# Editing a nanobody against a DUF7668 domain-containing protein

The target, a DUF7668 domain-containing protein from Pseudonocardiaceae: MIPPEAVNAVQGAVALLADGDYTALQNLTQGRRFSADEIATAVREYGHKLVWPPAEALHDPDVPATERMVDGRRHIEVEFRLWTEDEGQSKFTITLILTEVLERVFGVEIATLGPA

The starting nanobody, numbered sequentially along its chain: QVQLVESGGGSVQAGGSLRLSCAASGNTSSIYVLGWFRQAPGKEREGVAALFIDDGKTYYADSVKGRFTVSLDNAKNTVYLQMNSLKPEDTALYYCAAYKYNSRSGRSGPAVLLYWGQGTQVTVSA

Predicted starting complex, target first:
């Protein structure tokens, strides 16, 4: 389950991805691991139109979310199945690493992006 | 779109003070956090200070608590970072950041956009 305080960060990243705003997503992730071009390539290779997830998907207790401490900072790793227009919940998965850089403020990183 | 322009960086001796400014312009109506990050050479960008617009609460990294103060001038749309008792360890490129609710397609619920300034250099000599 995504911790409630992290839902906005997950929704933000997924919304940018679904909107095809890969430059904004690269800016959100500070360009770590994935460039806008690499993100665009992964989406194109999957070949289905991404959509915003339904609101209840962000509160689904079955979404894998693992917390750990790294260098004194809380890290939350979330595996989120993306939604497509024709599949609904799909096998195309984004793994996000959320770092609580200040209380209530999360940095976002894409660890993996692709079909499960 | 939000544009963020930092100013006030420079060189100062340890124990000195600097005040950074970040002027926000463009579509600022749904910004909910304004903050400061910094990046020293060879290190990851780290959070320094944040101000939440809705409740005015401020948060600081442990390394700067008691020395740095974040504040907002609503009339000028400008967030400040007052940096006192500066140490060589505070040397970094300082970035202003804005977290904004994404209002695309009329959806309710939070969606996050993150905007960065170009950065302003702070150098603290011993």
């Amino acid at each position: 389950m995504i911790p409630p305080e992290a839902v906005n960060a997950v929704q933000g990243a997924v919304a940018l991805l679904a909107d095809g705003d890969y430059t904004a997503l690269q800016n959100l992730t500070q360009g770590r691991r994935f460039s806008a071009d690499e993100i665009a390539t992964a989406v194109r290779e999957y070949g289905h139109k991404l959509v915003w997830p339904p609101a209840e998907a962000l509160h689904d207790p079955d979404v894998p979310a693992t917390e750990r401490m790294v260098d004194g900072r809380r890290h939350i790793e979330v595996e989120f199945r993306l939604w497509t227009e024709d599949e609904g919940q799909s096998k195309f998965t984004i793994t996000l690493i959320l770092t609580e850089v200040l209380e209530r403020v999360f940095g976002v990183e894409i660890a993996t992006l692709g079909p499960a | 779109q939000v544009q963020l322009v930092e100013s006030g960086g420079g060189s100062v001796q340890a124990g000195g003070s600097l005040r950074l400014s970040c002027a926000a312009s463009g579509n600022t109506s749904s910004i909910y956090v304004l903050g400061w990050f910094r990046q020293a050479p060879g290190k990851e960008r780290e959070g320094v200070a944040a101000l939440f617009i809705d409740d005015g609460k401020t948060y600081y990294a442990d390394s700067v608590k008691g020395r740095f103060t974040v504040s907002l001038d609503n009339a000028k749309n400008t967030v400040y970072l007052q940096m006192n008792s500066l140490k060589p360890e505070d040397t970094a490129l300082y970035y202003c950041a804005a977290y904004k609710y994404n209002s695309r397609s009329g959806r309710s619920g939070p969606a996050v956009l993150l905007y960065w300034g170009q950065g302003t250099q702070v150098t603290v000599s011993a």

All structures and binding outcomes here are computed predictions, not measurements.

## A50→I

I'm tempted to drop A50→I from the panel. Would that mean missing a better binder?

Result: No, predicted binding declines. The binder's A50, in CDR2, only grazes target L102 and V105, and isoleucine leaves the complex without a reliable pose. There may be too little room for a branched side chain. We keep the starting sequence as the working design.

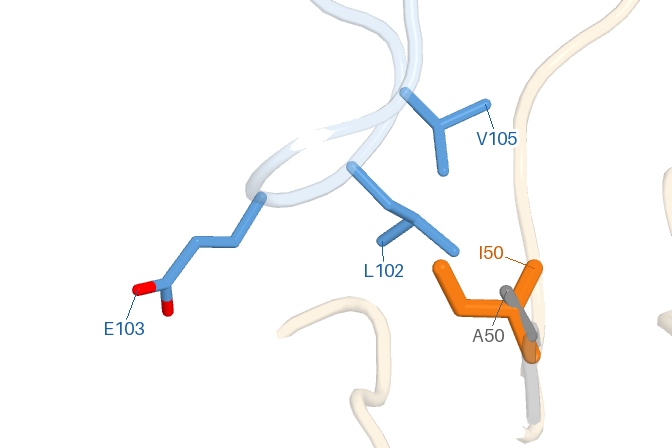
A50→I beside target L102, E103 and V105, with the old side chain gray, the new one orange and target residues blue. Throughout, dashed lines are the polar contacts of just the one model drawn; some don't hold up in repeat predictions, and the text doesn't count them.

## F52→L + G109→E + V112→H

Could F52→L + G109→E + V112→H cost the binder some of its grip?

Result: Yes, the predicted grip loosens. Before the edits, binder F52 in CDR2 rests on target R104 and V105, while in CDR3, G109 brushes target Q11 and V112 meets target N8. Afterwards the binder cannot be placed with confidence, and we cannot tell which edit is responsible.

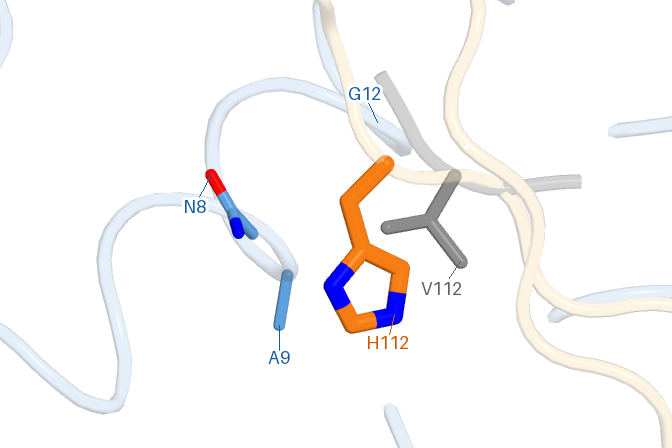
V112→H near target N8, A9 and G12.

## F52→I + Y59→S

How does F52→I + Y59→S alter the way the binder recognises the target?

Result: Predicted recognition improves. In CDR2, I52 keeps the contact with target R104 but gives up V105, which binder V33 now touches. S59 still lies against target E103, without the tyrosine's packing and hydrogen bond to target R104. Smaller side chains may let the binder settle better against this target loop, though neither edit is tested alone. Both enter the working design.

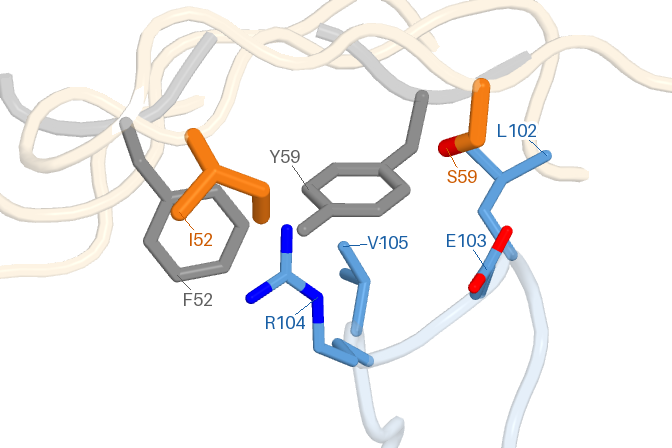
F52→I and Y59→S with target L102, E103, R104 and V105.

## Y99→E

Would dropping Y99→E mean missing a better binder?

Result: No, it is predicted to bind less well. Binder Y99, in CDR3, packs against target V105 and hydrogen-bonds to the backbone of F106. Glutamate makes no lasting contact, and the pose shifts, pulling binder V33, I52 and V112 off their partners while new contacts form elsewhere. A charged side chain is probably a poor substitute for a ring on this hydrophobic strand.

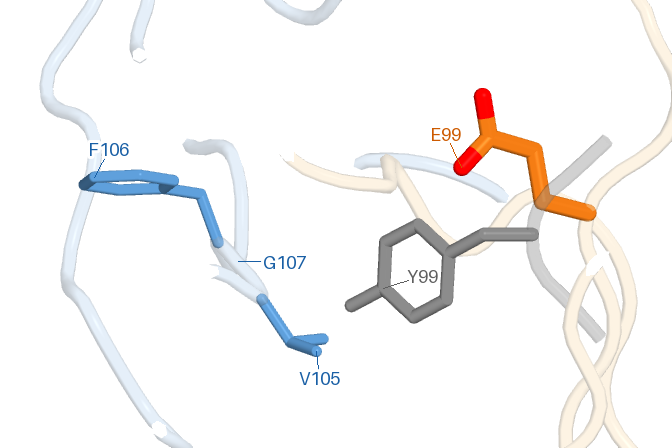
Y99→E beside target V105, F106 and G107.

## Y99→Q + A111→L + L114→Y

Could Y99→Q + A111→L + L114→Y, all in CDR3, weaken the binder's hold?

Result: Yes, the predicted hold is far weaker, and no dependable pose emerges. The edits remove the ring from target V105, enlarge a residue that skims target G12 and A15, and replace the leucine on target L28. Lost packing or crowding could each contribute.

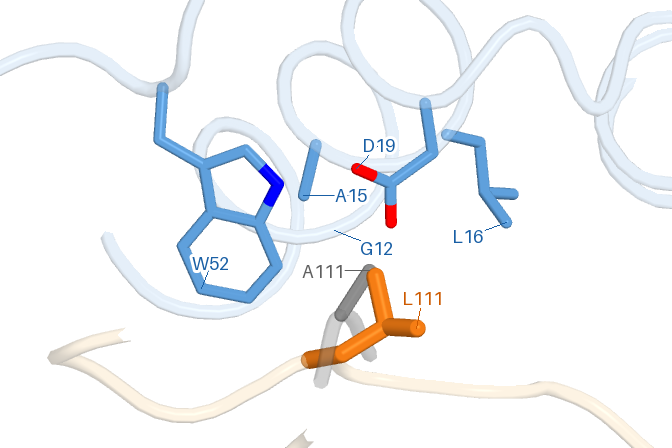
A111→L among target G12, A15, L16, D19 and W52.

## Y32→S

What does Y32→S do to recognition of the target?

Result: Predicted recognition worsens. Neither tyrosine nor serine makes a steady target contact from this CDR1 position, so direct contacts do not explain the decline. Neighbouring binder V33 does lose target V105, suggesting that the ring helps position the loop.

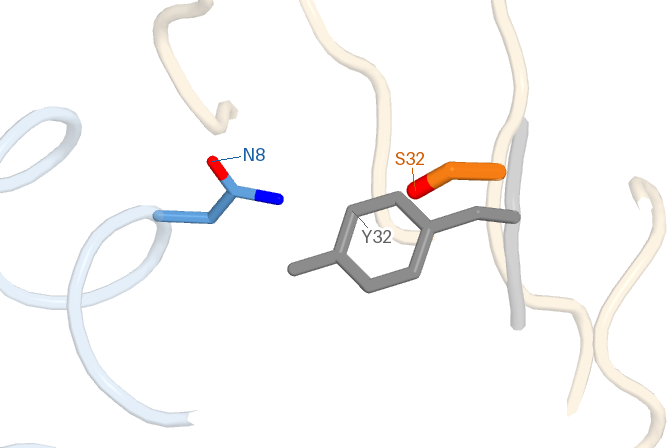
Y32→S near target N8.

## L114→R

Suppose I leave L114→R off the panel. Do I miss a better binder?

Result: No, modelled binding declines. Arginine still reaches target L28 from CDR3, but binder W116 loses its hydrogen bond to the backbone of target N27, and binder V33 leaves target V105. Binder Y101 gains contact with target N8, while binder K57 comes close to the like-charged target R104. Leucine seems the better partner for a hydrophobic spot.

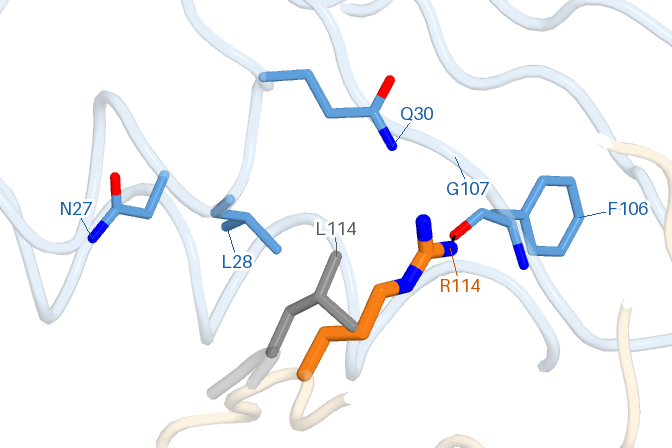
L114→R with target N27, L28, Q30, F106 and G107.

## P110→D

Could P110→D cost the binder some of its grip?

Result: No, the predicted grip tightens. Binder P110, in CDR3, just brushes target W52, and aspartate touches target Q11, G12 and W52 only lightly. The clearer change is at binder V112, which trades packing on target N8 for a backbone-to-backbone hydrogen bond with target G12. Removing proline's constraint may let the loop sit better along this helix. D110 joins the working design.

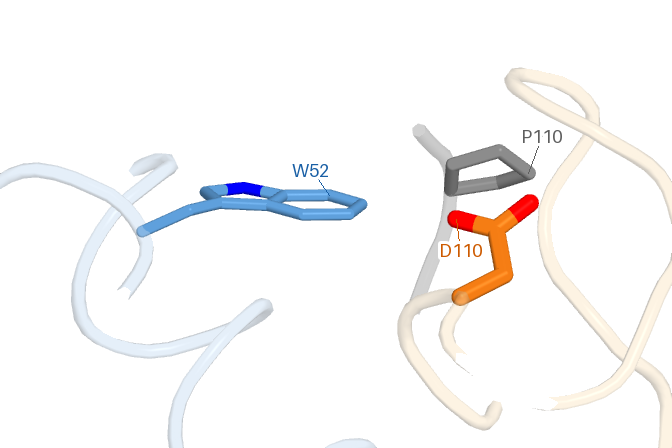
P110→D near target W52.

## S59→K

How does S59→K change the way the binder recognises the target?

Result: Predicted recognition becomes far worse. Binder S59 lies against target E103, so lysine might seem to offer a salt bridge, yet no trustworthy pose results. Size alone is an unlikely cause, since the starting tyrosine fits here. The positive charge may be unwelcome so near target R104.

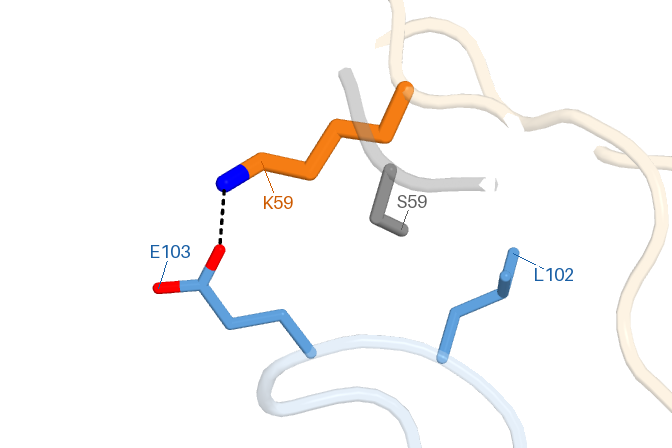
S59→K beside target L102 and E103.

## I52→Y + D55→S

I'm tempted to set I52→Y + D55→S aside. Would I lose a better binder?

Result: No, predicted binding falls steeply, and the binder's placement becomes uncertain. Both CDR2 residues engage target R104 in the working design, I52 by packing and D55 through a salt bridge. Serine cannot supply that charge, but the tyrosine could also be at fault.

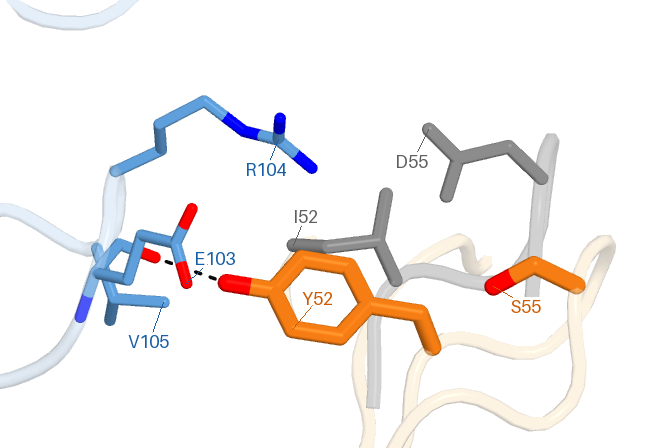
I52→Y and D55→S with target E103, R104 and V105.

## I52→W + A111→N

Could I52→W + A111→N loosen the binder's grip?

Result: Yes, the modelled grip is much looser. The tryptophan still meets target R104. Binder A111 packs against target A15 and L16, whereas asparagine touches target A15 and W52, leaving L16 to binder L113. Binder V33 loses target V105, and V112 loses its backbone bond to target G12. Either the larger ring or a polar amide on the helix's hydrophobic face could disturb the fit.

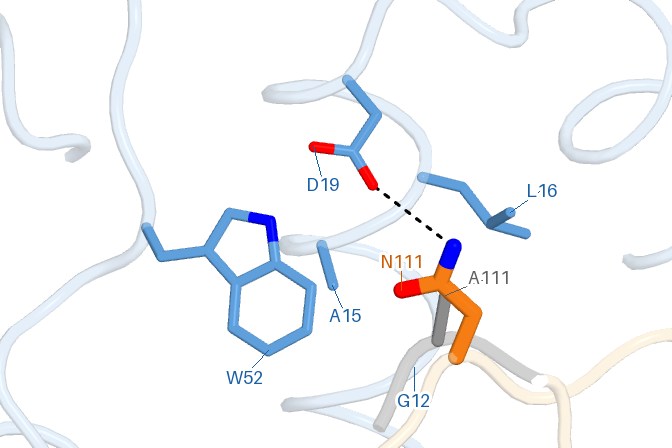
A111→N among target G12, A15, L16, D19 and W52.

## A50→F

How does A50→F affect recognition?

Result: Predicted recognition deteriorates sharply, with no convincing pose. As with isoleucine, a larger hydrophobic side chain fares worse than alanine. The light contact of binder A50 with target L102 and V105 probably reflects a tight space, with no cavity to fill.

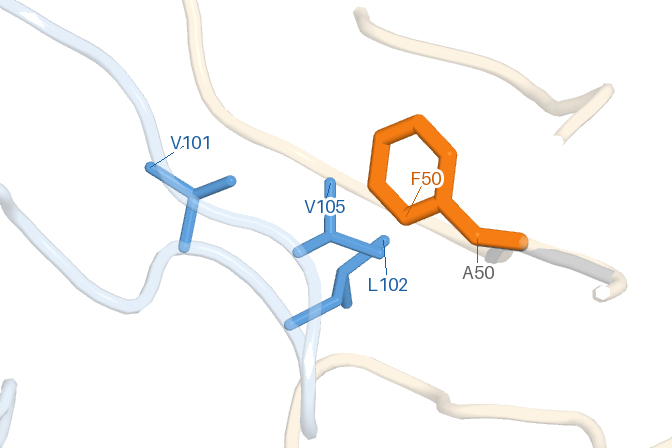
A50→F laid onto the working design's pose, beside target V101, L102 and V105.

## Y32→L + R104→W

Would leaving out Y32→L + R104→W mean missing a better binder?

Result: No, it is predicted to bind far less well, and its position on the target is unresolved. In the working design, binder Y32 grazes target N8, and the binder's own R104, in CDR3, lies against target W52. That arginine also pairs with target D19 in the starting design, which tryptophan could not do. The loss of the CDR1 ring may matter too.

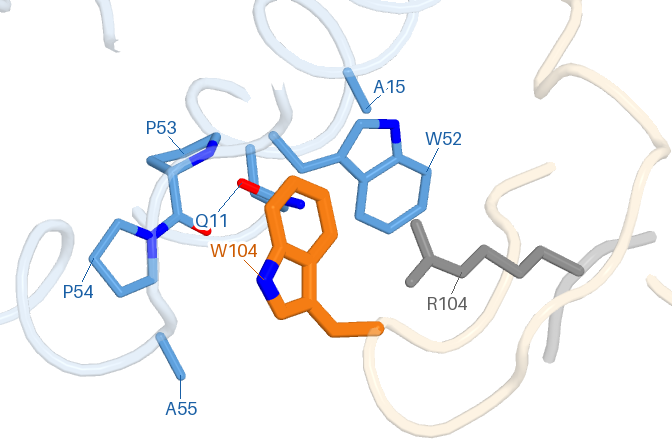
Binder R104→W laid onto the working design's pose, near target Q11, A15, W52, P53, P54 and A55.

## R104→Q + L114→S

Could R104→Q + L114→S cost the binder some of its hold?

Result: Yes, the predicted hold weakens greatly. Glutamine loses the arginine's contact with target W52, and serine only skims target N27 and L28, where leucine packs against L28. The pose moves: binder R45 gains a hydrogen bond to target Q30, but the binder's bonds to the backbones of target F106 and G12 disappear, as does its packing on A15. Both shorter side chains plausibly deprive CDR3 of support.

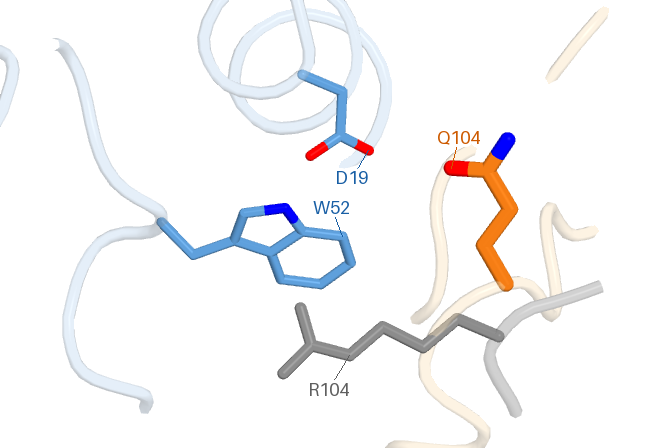
Binder R104→Q near target D19 and W52.

## V33→L + I52→F + G109→Y

How does V33→L + I52→F + G109→Y alter the way the binder recognises the target?

Result: Predicted recognition improves. Binder L33 keeps the contact with target V105, and the restored F52 covers both target R104 and V105. Binder G109 offers only backbone hydrogen bonds to target N8 and Q11, whereas tyrosine packs against target Q11, W52, A55 and L58 and hydrogen-bonds to the backbone of P53. Binder R107 also gains target W52, although the Y99 bond to target F106 and the A111 contact with target A15 are lost. The tyrosine looks like the main gain, but no design isolates it. All these edits are carried forward.

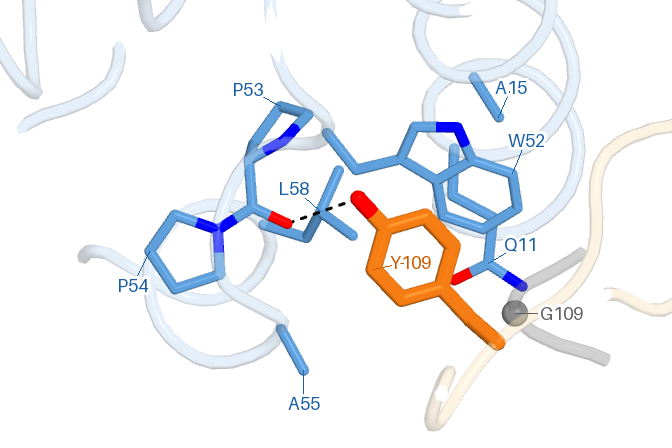
G109→Y among target Q11, A15, W52, P53, P54, A55 and L58.

## What this target wants from a binder

The best design overall carries V33→L + Y59→S + G109→Y + P110→D, and is predicted to bind far better than the start, with a confidently modelled interface.

Its sequence: QVQLVESGGGSVQAGGSLRLSCAASGNTSSIYLLGWFRQAPGKEREGVAALFIDDGKTSYADSVKGRFTVSLDNAKNTVYLQMNSLKPEDTALYYCAAYKYNSRSGRSYDAVLLYWGQGTQVTVSA

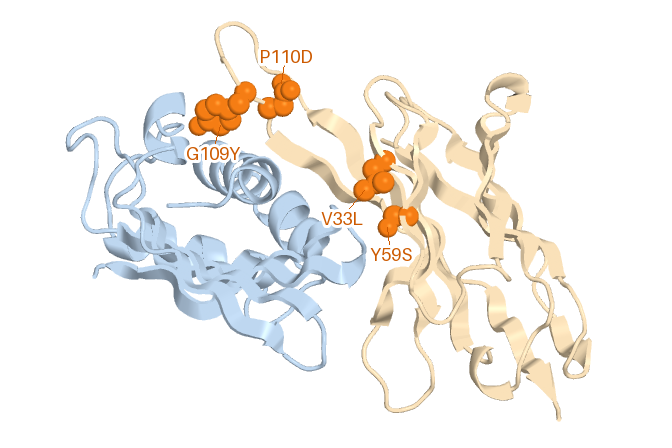
The whole complex, with the target pale blue, the binder pale orange and side chains that differ from the start as orange spheres.

Around target W52 and the adjoining helix, the predictions favor a binder CDR3 with tyrosine at 109, arginines at 104 and 107, and a small alanine at 111. Binder R104 also forms a salt bridge with target D19. Aspartate is preferred to proline at 110, perhaps for the loop shape it allows, and V112 rests on target G12.

Along target V101 to V105, they favor hydrophobic packing from binder L33, F37 and F52, with serine at 59 against target E103. At the other contacts, binder L114 covers target L28, W116 meets target Q30, and Y32 hydrogen-bonds to target N8. Framework E44 and E46 pair with target R32 and R73, though no edit tests them.

The predictions argue against bulk at binder position 50, lysine at 59, glutamate at 99, arginine at 114 and serine at 32. Replacing binder D55, R104 or A111, or putting tyrosine or tryptophan at 52, also fares badly, but only alongside other edits, so those cautions are less certain.